Designing a minibinder for a bacterial phasin domain-containing protein

The target is a phasin domain-containing protein from bacteria.

Target sequence: MNQQFRMVKQMIDMQRASSDGMINSMIMMWDQTGSFLEGAAWLPEEGRKALKQWIDMNKKACENLKNAIDSGYSSMEGFCGATAQKEERHAA

Starting binder sequence: DDDDDDDDALAFLLLQLRAFQQAVQDAKNGKPSDAIDALVPLGRRFVRQVPRKNPAFVPSVGSFIDFLEAAAKDDPGARRILRDLRRELR

This is the structural model for those sequences.
């Protein structure tokens, strides 16, 4: 019983780390790519402003998604931990 | 597996990032028209999918269309398509 909960927690931890890493890399790529293009001579000022707004909105969306995923994983870990503690007390 | 909303949001953000990276690559190696030609069909996909699947990203699609319209200032055909997409997006 407790081993199943530990396996589930380990799986949750692995998925969280993978998701966070991917999303953090996406945020960094938005910044890196955006800095390069914002100086492009062919892009008129209206386009540069719209591009910056689009970039900022996507970075914010990535941050919001990461926070939502982290909160979901934290809730799952708390639920699994509470369930495992409940099972241990019944066994005791 | 009815709860794929976070996976859908992640896939959409990845798609936007890839589209952006492609636009930057096209702008470095060619004319803005090449980037516009590649990105307008993607904008059409966003306009059709995002309000239904990921409504929180509707403002992002709007900004993407604004970027393309400004980048396409010398391309009346592309600007007409983008104006129609903006109307479809609401």
């Amino acid at each position: 019983m407790n081993q199943q909960f530990r396996m589930v927690k380990q799986m949750i931890d692995m998925q969280r780390a993978s998701s966070d890493g991917m999303i953090n890399s996406m945020i960094m790529m938005w910044d890196q790519t955006g800095s390069f293009l914002e100086g492009a001579a062919w892009l008129p000022e209206e386009g540069r402003k719209a591009l910056k707004q689009w970039i900022d909105m996507n970075k914010k969306a990535c941050e919001n998604l990461k926070n939502a995923i982290d909160s979901g994983y934290s809730s799952m870990e708390g639920f699994c931990g509470a369930t495992a503690q409940k099972e241990e007390r019944h066994a005791a | 597996d009815d709860d794929d909303d976070d996976d859908d949001a992640l896939a959409f953000l990845l798609l936007q990032l890839r589209a952006f990276q492609q636009a930057v690559q096209d702008a470095k190696n060619g004319k803005p028209s090449d980037a516009i030609d590649a990105l307008v069909p993607l904008g059409r996909r966003f306009v059709r999918q995002v309000p239904r699947k990921n409504p929180a990203f509707v403002p992002s699609v709007g900004s993407f269309i604004d970027f393309l319209e400004a980048a396409a200032k010398d391309d009346p055909g592309a600007r007409r398509i983008l104006r129609d997409l903006r109307r479809e997006l609401r």

Every structure and change in binding described here is predicted by computation, not measured.

What happens when the binder goes from A to V at position 9, where its first helix meets target L65? Binding is predicted to tighten, and this variant becomes the running best. V9 touches the same leucine, so its larger, branched side chain probably fills the hydrophobic contact more fully.

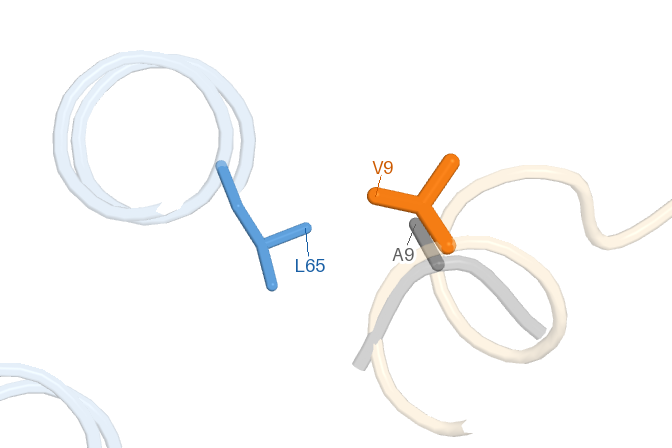
A to V at binder position 9 beside target L65, with the old side chain gray, the new one orange and target residues blue. Dashes in these pictures mark polar contacts in a single prediction; some don't hold up in repeat predictions, and the text doesn't count them.

What about D to N at position 6, P to E at 59, S to G at 63 and F to Y at 64? Binder D6 touches target L65, P59 grazes M57, and S63 and F64 lie against W54. The result is a predicted gain, and all four are carried forward. E59 rests more firmly on M57, N6 and Y64 keep their positions' partners, and G63 only brushes W54. Binder F46 and the backbone of S60 also engage target W54, while contact with W42 passes from binder A71 to A35. No single substitution can take the credit.

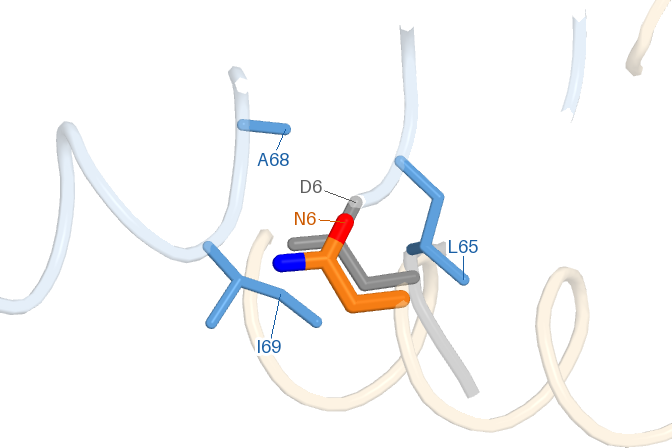
D to N at binder position 6, with target L65, A68 and I69.

Next, what of L to Q at position 14, A to L at 19 and Q to N at 49? Of these, only L14 steadily touches the target, at M26. The calculation favors the variant, which becomes the running best. Q14 still meets M26, the other two stay clear of the target, and binder S60 loses a hydrogen bond to target N58. These contacts do not explain the gain.

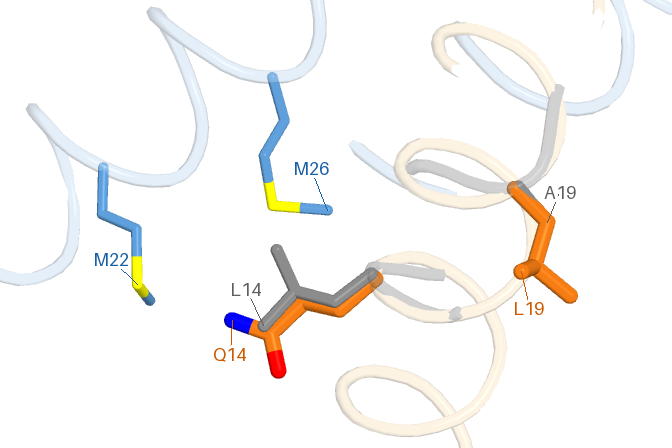
L to Q at binder position 14 and A to L at 19, with target M22 and M26.

How does the binder respond to L to F at position 13, P to K at 32 and D to Y at 66? L13 sits against target A61 and C62, P32 against W42, and D66 at the edge of A50. A large loss is predicted, so the set is dropped. The variant cannot be placed reliably on the target. Phenylalanine may be too bulky for position 13, though either companion could be responsible.

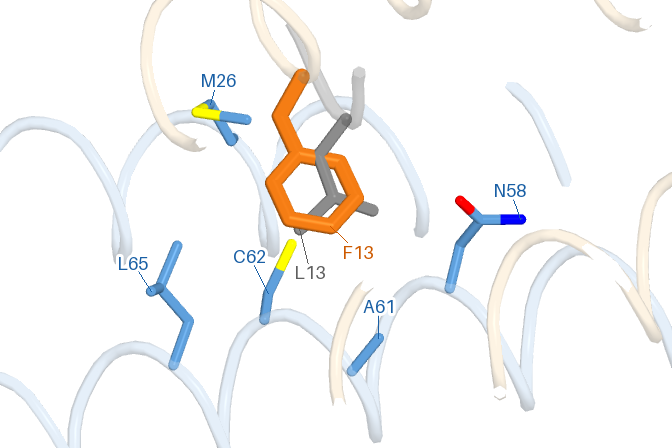
L to F at binder position 13, with target M26, N58, A61, C62 and L65.

What follows from Q to N at position 16, L to G at 17, E to K at 59 and A to P at 70? Q16 touches target W30 and hydrogen-bonds to N58, L17 covers M26, M29 and W30, E59 meets M57, and A70 meets E46. Together they are expected to hurt badly, and none is kept. No dependable complex emerges. Glycine removes a hydrophobic side chain, and both glycine and proline tend to destabilize helices, so folding may suffer along with the fit.

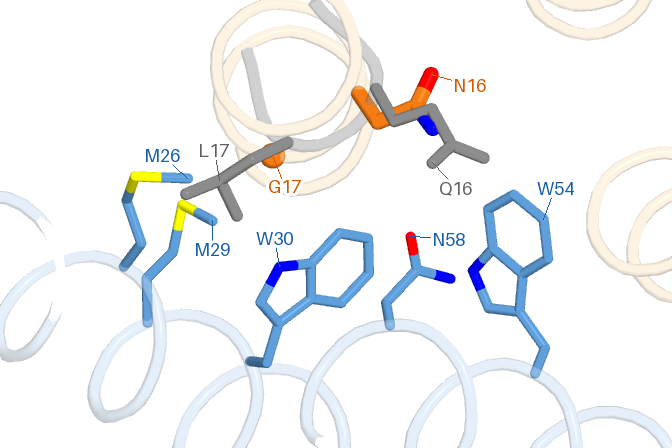
Q to N at binder position 16 and L to G at 17, with target M26, M29, W30, W54 and N58.

Suppose the substitutions are F to A at position 20, E to K at 59, Y to Q at 64 and D to E at 66: how does the binder fare? F20 nestles among target W30, T33, L37, W54 and I55, while the others touch M57, W54 and, lightly, A50. This variant is predicted to bind far more weakly and is discarded. Its placement is uncertain, but removing two aromatic rings around target W54 plausibly leaves much hydrophobic surface uncovered.

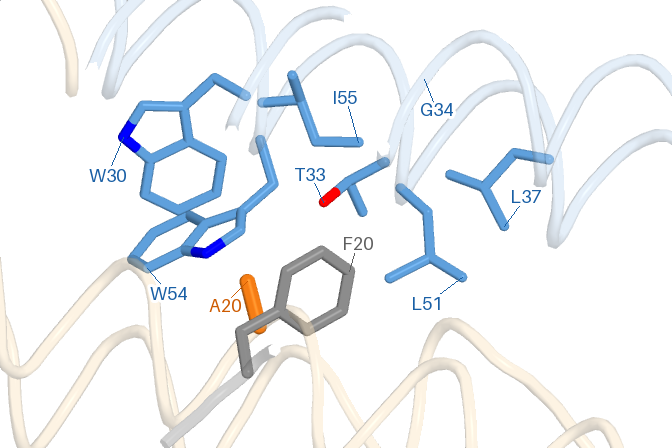
F to A at binder position 20, with target W30, T33, G34, L37, L51, W54 and I55.

What is the effect of I to M at position 36, S to L at 60, Y to I at 64 and F to W at 67? I36 touches target W42, S60 hydrogen-bonds to W54 and meets M57, Y64 lies on W54, and F67 contacts L43, A50 and L51. The calculation strongly disfavors them, and the running best stands. With no trustworthy arrangement to inspect, one can only suspect that reshaping so many side chains near target W54 spoils the fit.

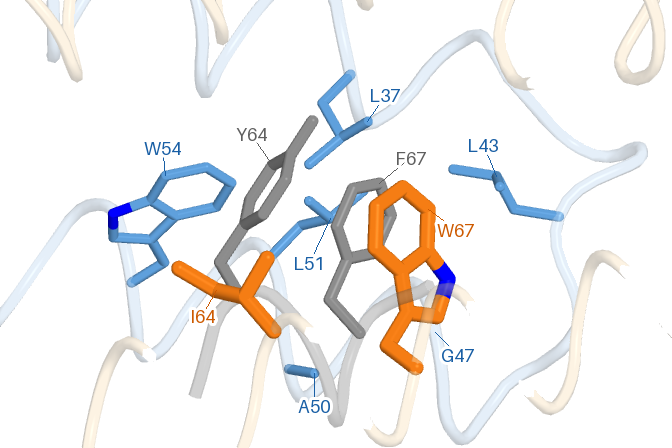
F to W at binder position 67 and Y to I at 64, with target L37, L43, G47, A50, L51 and W54.

And P to D at position 32 with F to H at 67? P32 rests on target W42, and F67 on L43, A50 and L51. The pair brings a large predicted loss and is set aside. The model finds no convincing way to seat this binder. Both substitutions put polar groups against nonpolar surfaces, which probably makes burial costly.

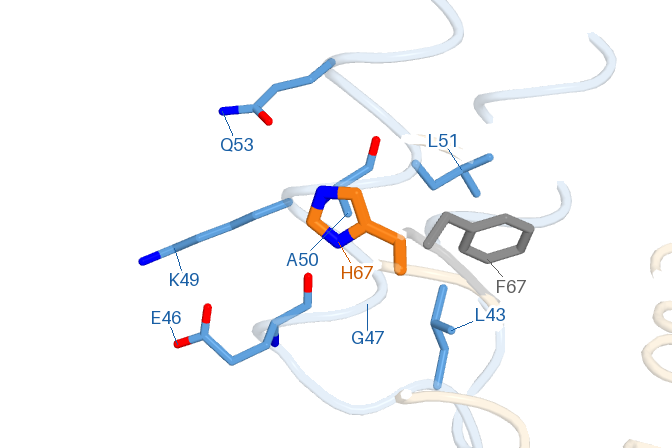
F to H at binder position 67, overlaid on the earlier design's pose, with target L43, E46, G47, K49, A50, L51 and Q53.

What comes of Q to A at position 16 and N to T at 29? Q16 contacts target W30 and hydrogen-bonds to N58, while N29 has no lasting partner on the target. Predicted binding is much weaker, so neither stays. A16 still touches W30 but cannot make the hydrogen bond, and binder S60 bonds to N58 instead. Alanine may be too short to fill this space, although an indirect effect of T29 cannot be excluded.

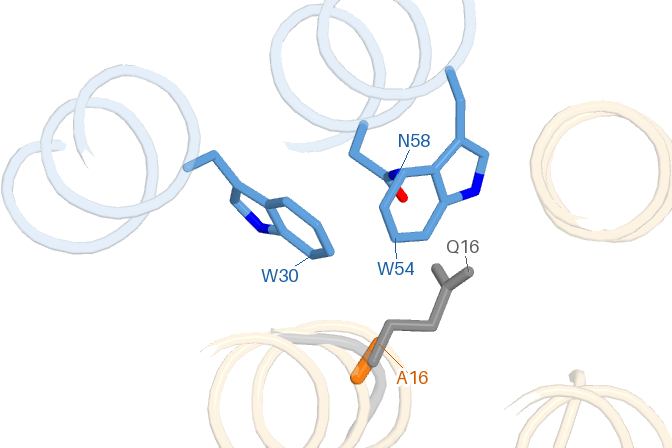
Q to A at binder position 16, with target W30, W54 and N58.

What does L to D at position 13 do alone, where the leucine meets target A61 and C62? It is expected to hurt severely and is rejected. No reliable bound structure is found. Here the effect belongs to one substitution, and the likely cause is a charged carboxylate placed against a nonpolar patch.

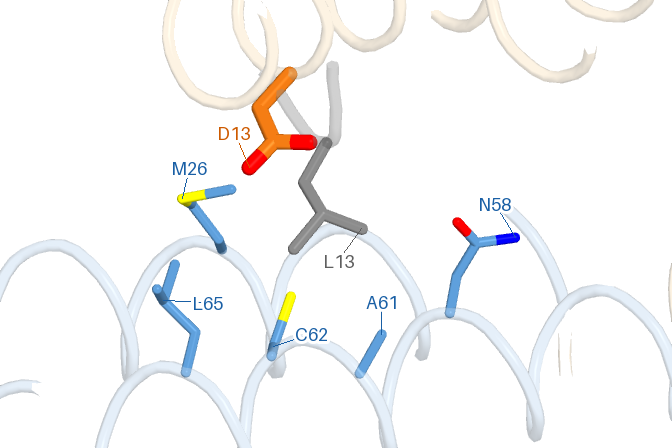
L to D at binder position 13, overlaid on the earlier design's pose, with target M26, N58, A61, C62 and L65.

How about F to Y at position 20, I to L at 36 and F to L at 57? F20 occupies the patch around target W30 and W54, I36 touches W42, and F57 touches A61. Predicted binding is essentially unchanged, and the running best stays. Y20 keeps most of the ring's partners, trading I55 for L51, while L36 leaves W42 and L57 only skims A61. Binder N6 reaches target I69, and S60 bonds to N58. Tyrosine seems tolerable at 20, presumably because the aromatic ring survives.

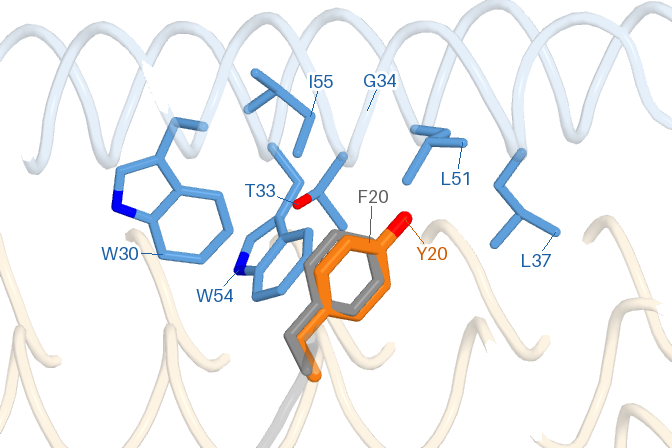
F to Y at binder position 20, with target W30, T33, G34, L37, L51, W54 and I55.

What if F to Y at position 20 comes with N to Q at 6, L to Q at 13 and L to Y at 17? Besides F20's patch, the old residues cover target L65, then A61 and C62, then M26, M29 and W30. The predicted loss is large, and nothing is retained. The complex cannot be modelled with confidence. Since Y20 was tolerated in other company, suspicion falls mainly on the two lost leucines.

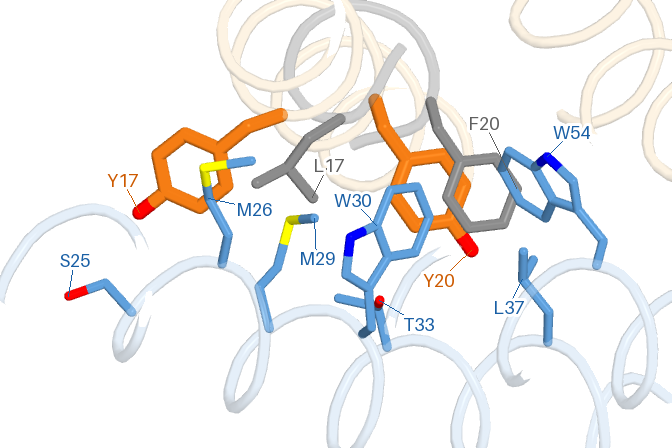
F to Y at binder position 20 and L to Y at 17, with target S25, M26, M29, W30, T33, L37 and W54.

Where do L to I at position 13, Q to F at 14, L to N at 17 and G to F at 63 lead? L13 meets target A61 and C62, Q14 meets M26, L17 spans M26, M29 and W30, and G63 grazes A50 and W54. The variant is heavily disfavored by the calculation and goes no further. F14 adds target M22 and F63 lies along Q53, W54 and M57, but the binder shifts. I13 trades C62 for M26, binder L10 leaves M22 and M26, and F20 leaves I55. The new rings may displace the binder, while polar N17 probably suits its hydrophobic neighbors poorly.

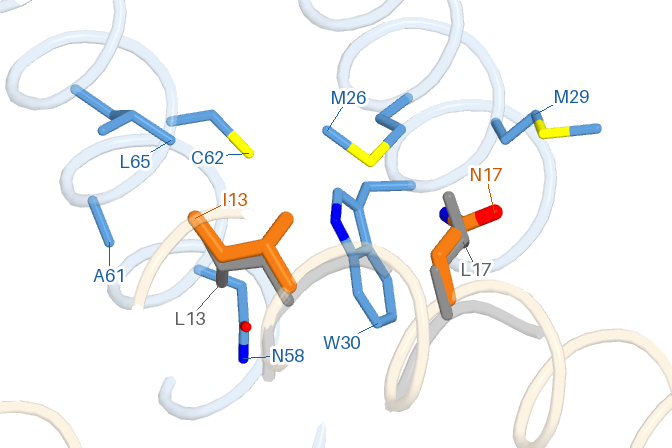
L to I at binder position 13 and L to N at 17, with target M26, M29, W30, N58, A61, C62 and L65.

What results from V to E at position 9, L to A at 17, N to Q at 49 and E to P at 59? V9 touches target L65, L17 the two methionines and W30, and E59 M57, while N49 has no steady partner. Much weaker binding is predicted, and the set is left behind. A17 reaches only W30, E9 sets a charge against L65, and P59 hardly meets M57. Binder F20 also loses target I55. Thinner hydrophobic coverage is a likely explanation.

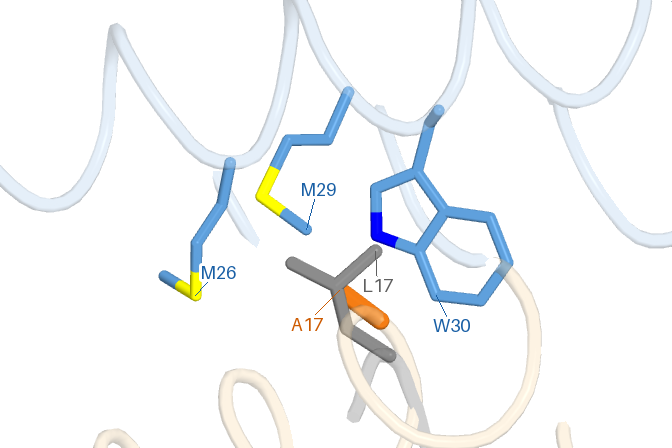
L to A at binder position 17, with target M26, M29 and W30.

How does L to A at position 17 fare alongside E to A at 59 and F to W at 67? The old residues contact target M26, M29 and W30, then M57, then L43, A50 and L51. The outcome is a steep predicted loss, leaving the running best in place. W67 extends to L37 and W54, but A17 again loses both methionines, and A59 only brushes M57. Binder L10 leaves M26, and Q16 loses its bond to N58. The bigger ring evidently fails to compensate, and may itself disturb the fit.

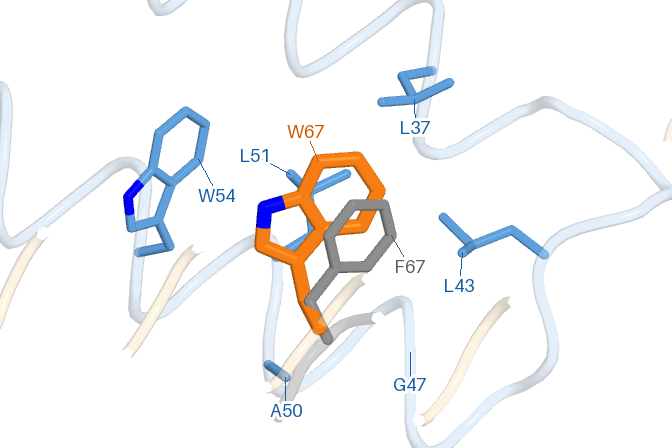
F to W at binder position 67, with target L37, L43, G47, A50, L51 and W54.

What about F to L at position 57 with A to I at 71? F57 lies on target A61, and A71 lightly touches W42, L43, P44 and G47. The pair is expected to help and enters the running best. L57 only skims A61, but I71 settles against W42. Binder Q25 now meets target F36, and A27 and K28 hydrogen-bond to W42 and the F36 backbone, respectively, though F67 leaves L43. Because L57 earlier appeared in a neutral variant, better packing by I71 is the likelier cause, but it is not isolated.

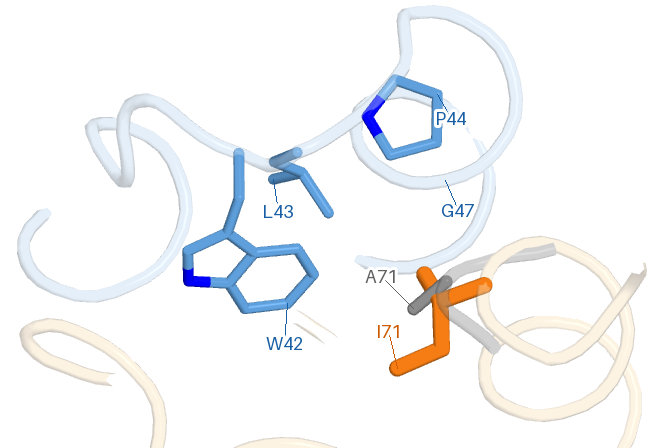
A to I at binder position 71, with target W42, L43, P44 and G47.

What changes with Q to M at position 16 and S to E at 60? Q16 touches target W30 and hydrogen-bonds to N58, and S60 bonds to W54 and N58. The calculation sees little difference, so neither is adopted. M16 keeps W30, and E60 keeps the backbone bond to W54 while lying against M57 and N58. Both hydrogen bonds to N58 disappear, suggesting that packing by long side chains can stand in for them.

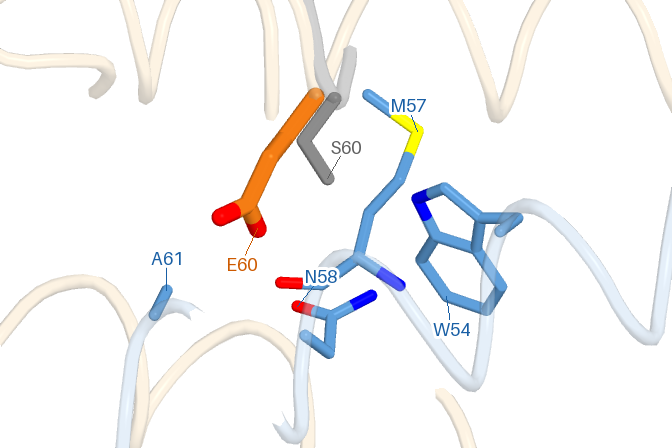
S to E at binder position 60, with target W54, M57, N58 and A61.

And what of L to P at position 13 with S to V at 60? L13 rests on target A61 and C62, and S60 hydrogen-bonds to W54 and N58. The binder is predicted to bind far more weakly, and both are dropped. P13 touches M26 instead, while V60 meets M57 and keeps only the backbone bond to W54. Binder N6, L10 and Q21 lose target L65, M26 and T33, respectively, which suggests that proline distorts the first helix.

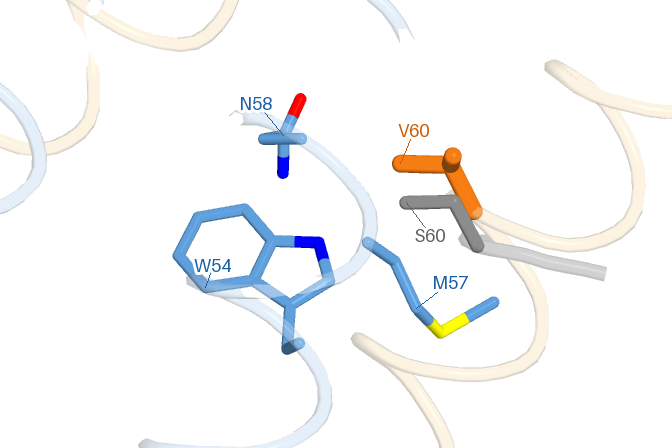
S to V at binder position 60, with target W54, M57 and N58.

The best design overall carries N6, V9, Q14, L19, N49, L57, E59, G63, Y64 and I71. It is predicted to bind far more tightly than the starting binder, with a confidently modelled interface.

Its sequence: DDDDDNDDVLAFLQLQLRLFQQAVQDAKNGKPSDAIDALVPLGRRFVRNVPRKNPALVESVGGYIDFLEAIAKDDPGARRILRDLRRELR

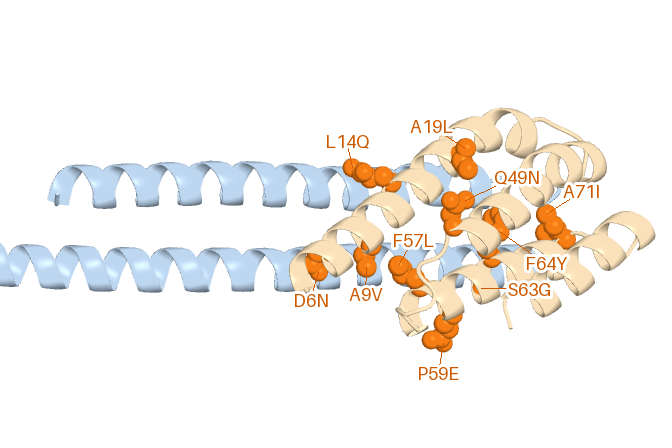
The whole final complex, with the target pale blue, the binder pale orange and side chains that differ from the start as orange spheres.

For this target, the predictions favor a hydrophobic stripe along the binder's first helix: valine at 9 against target L65, leucine at 13 against A61 and C62, leucine at 17 across M26, M29 and W30, and phenylalanine or possibly tyrosine at 20 between W30 and W54. Position 16 appears to need a long side chain, such as glutamine or methionine. On the third helix, they favor keeping serine or glutamate at 60 and an aromatic ring at 64 near target W54, phenylalanine at 67 against A50 and L51, and probably isoleucine at 71, which joins binder P32 around target W42.

The predictions argue against charged or polar groups on the nonpolar patches, shrinking the central side chains, and proline in the contacting helices' packed positions. Every variant replacing binder L13, L17 or F67 is strongly disfavored, even when the replacement is larger. Most of these lessons come from combined substitutions, and only the predicted gain from valine at 9 and the predicted loss from aspartate at 13 are isolated.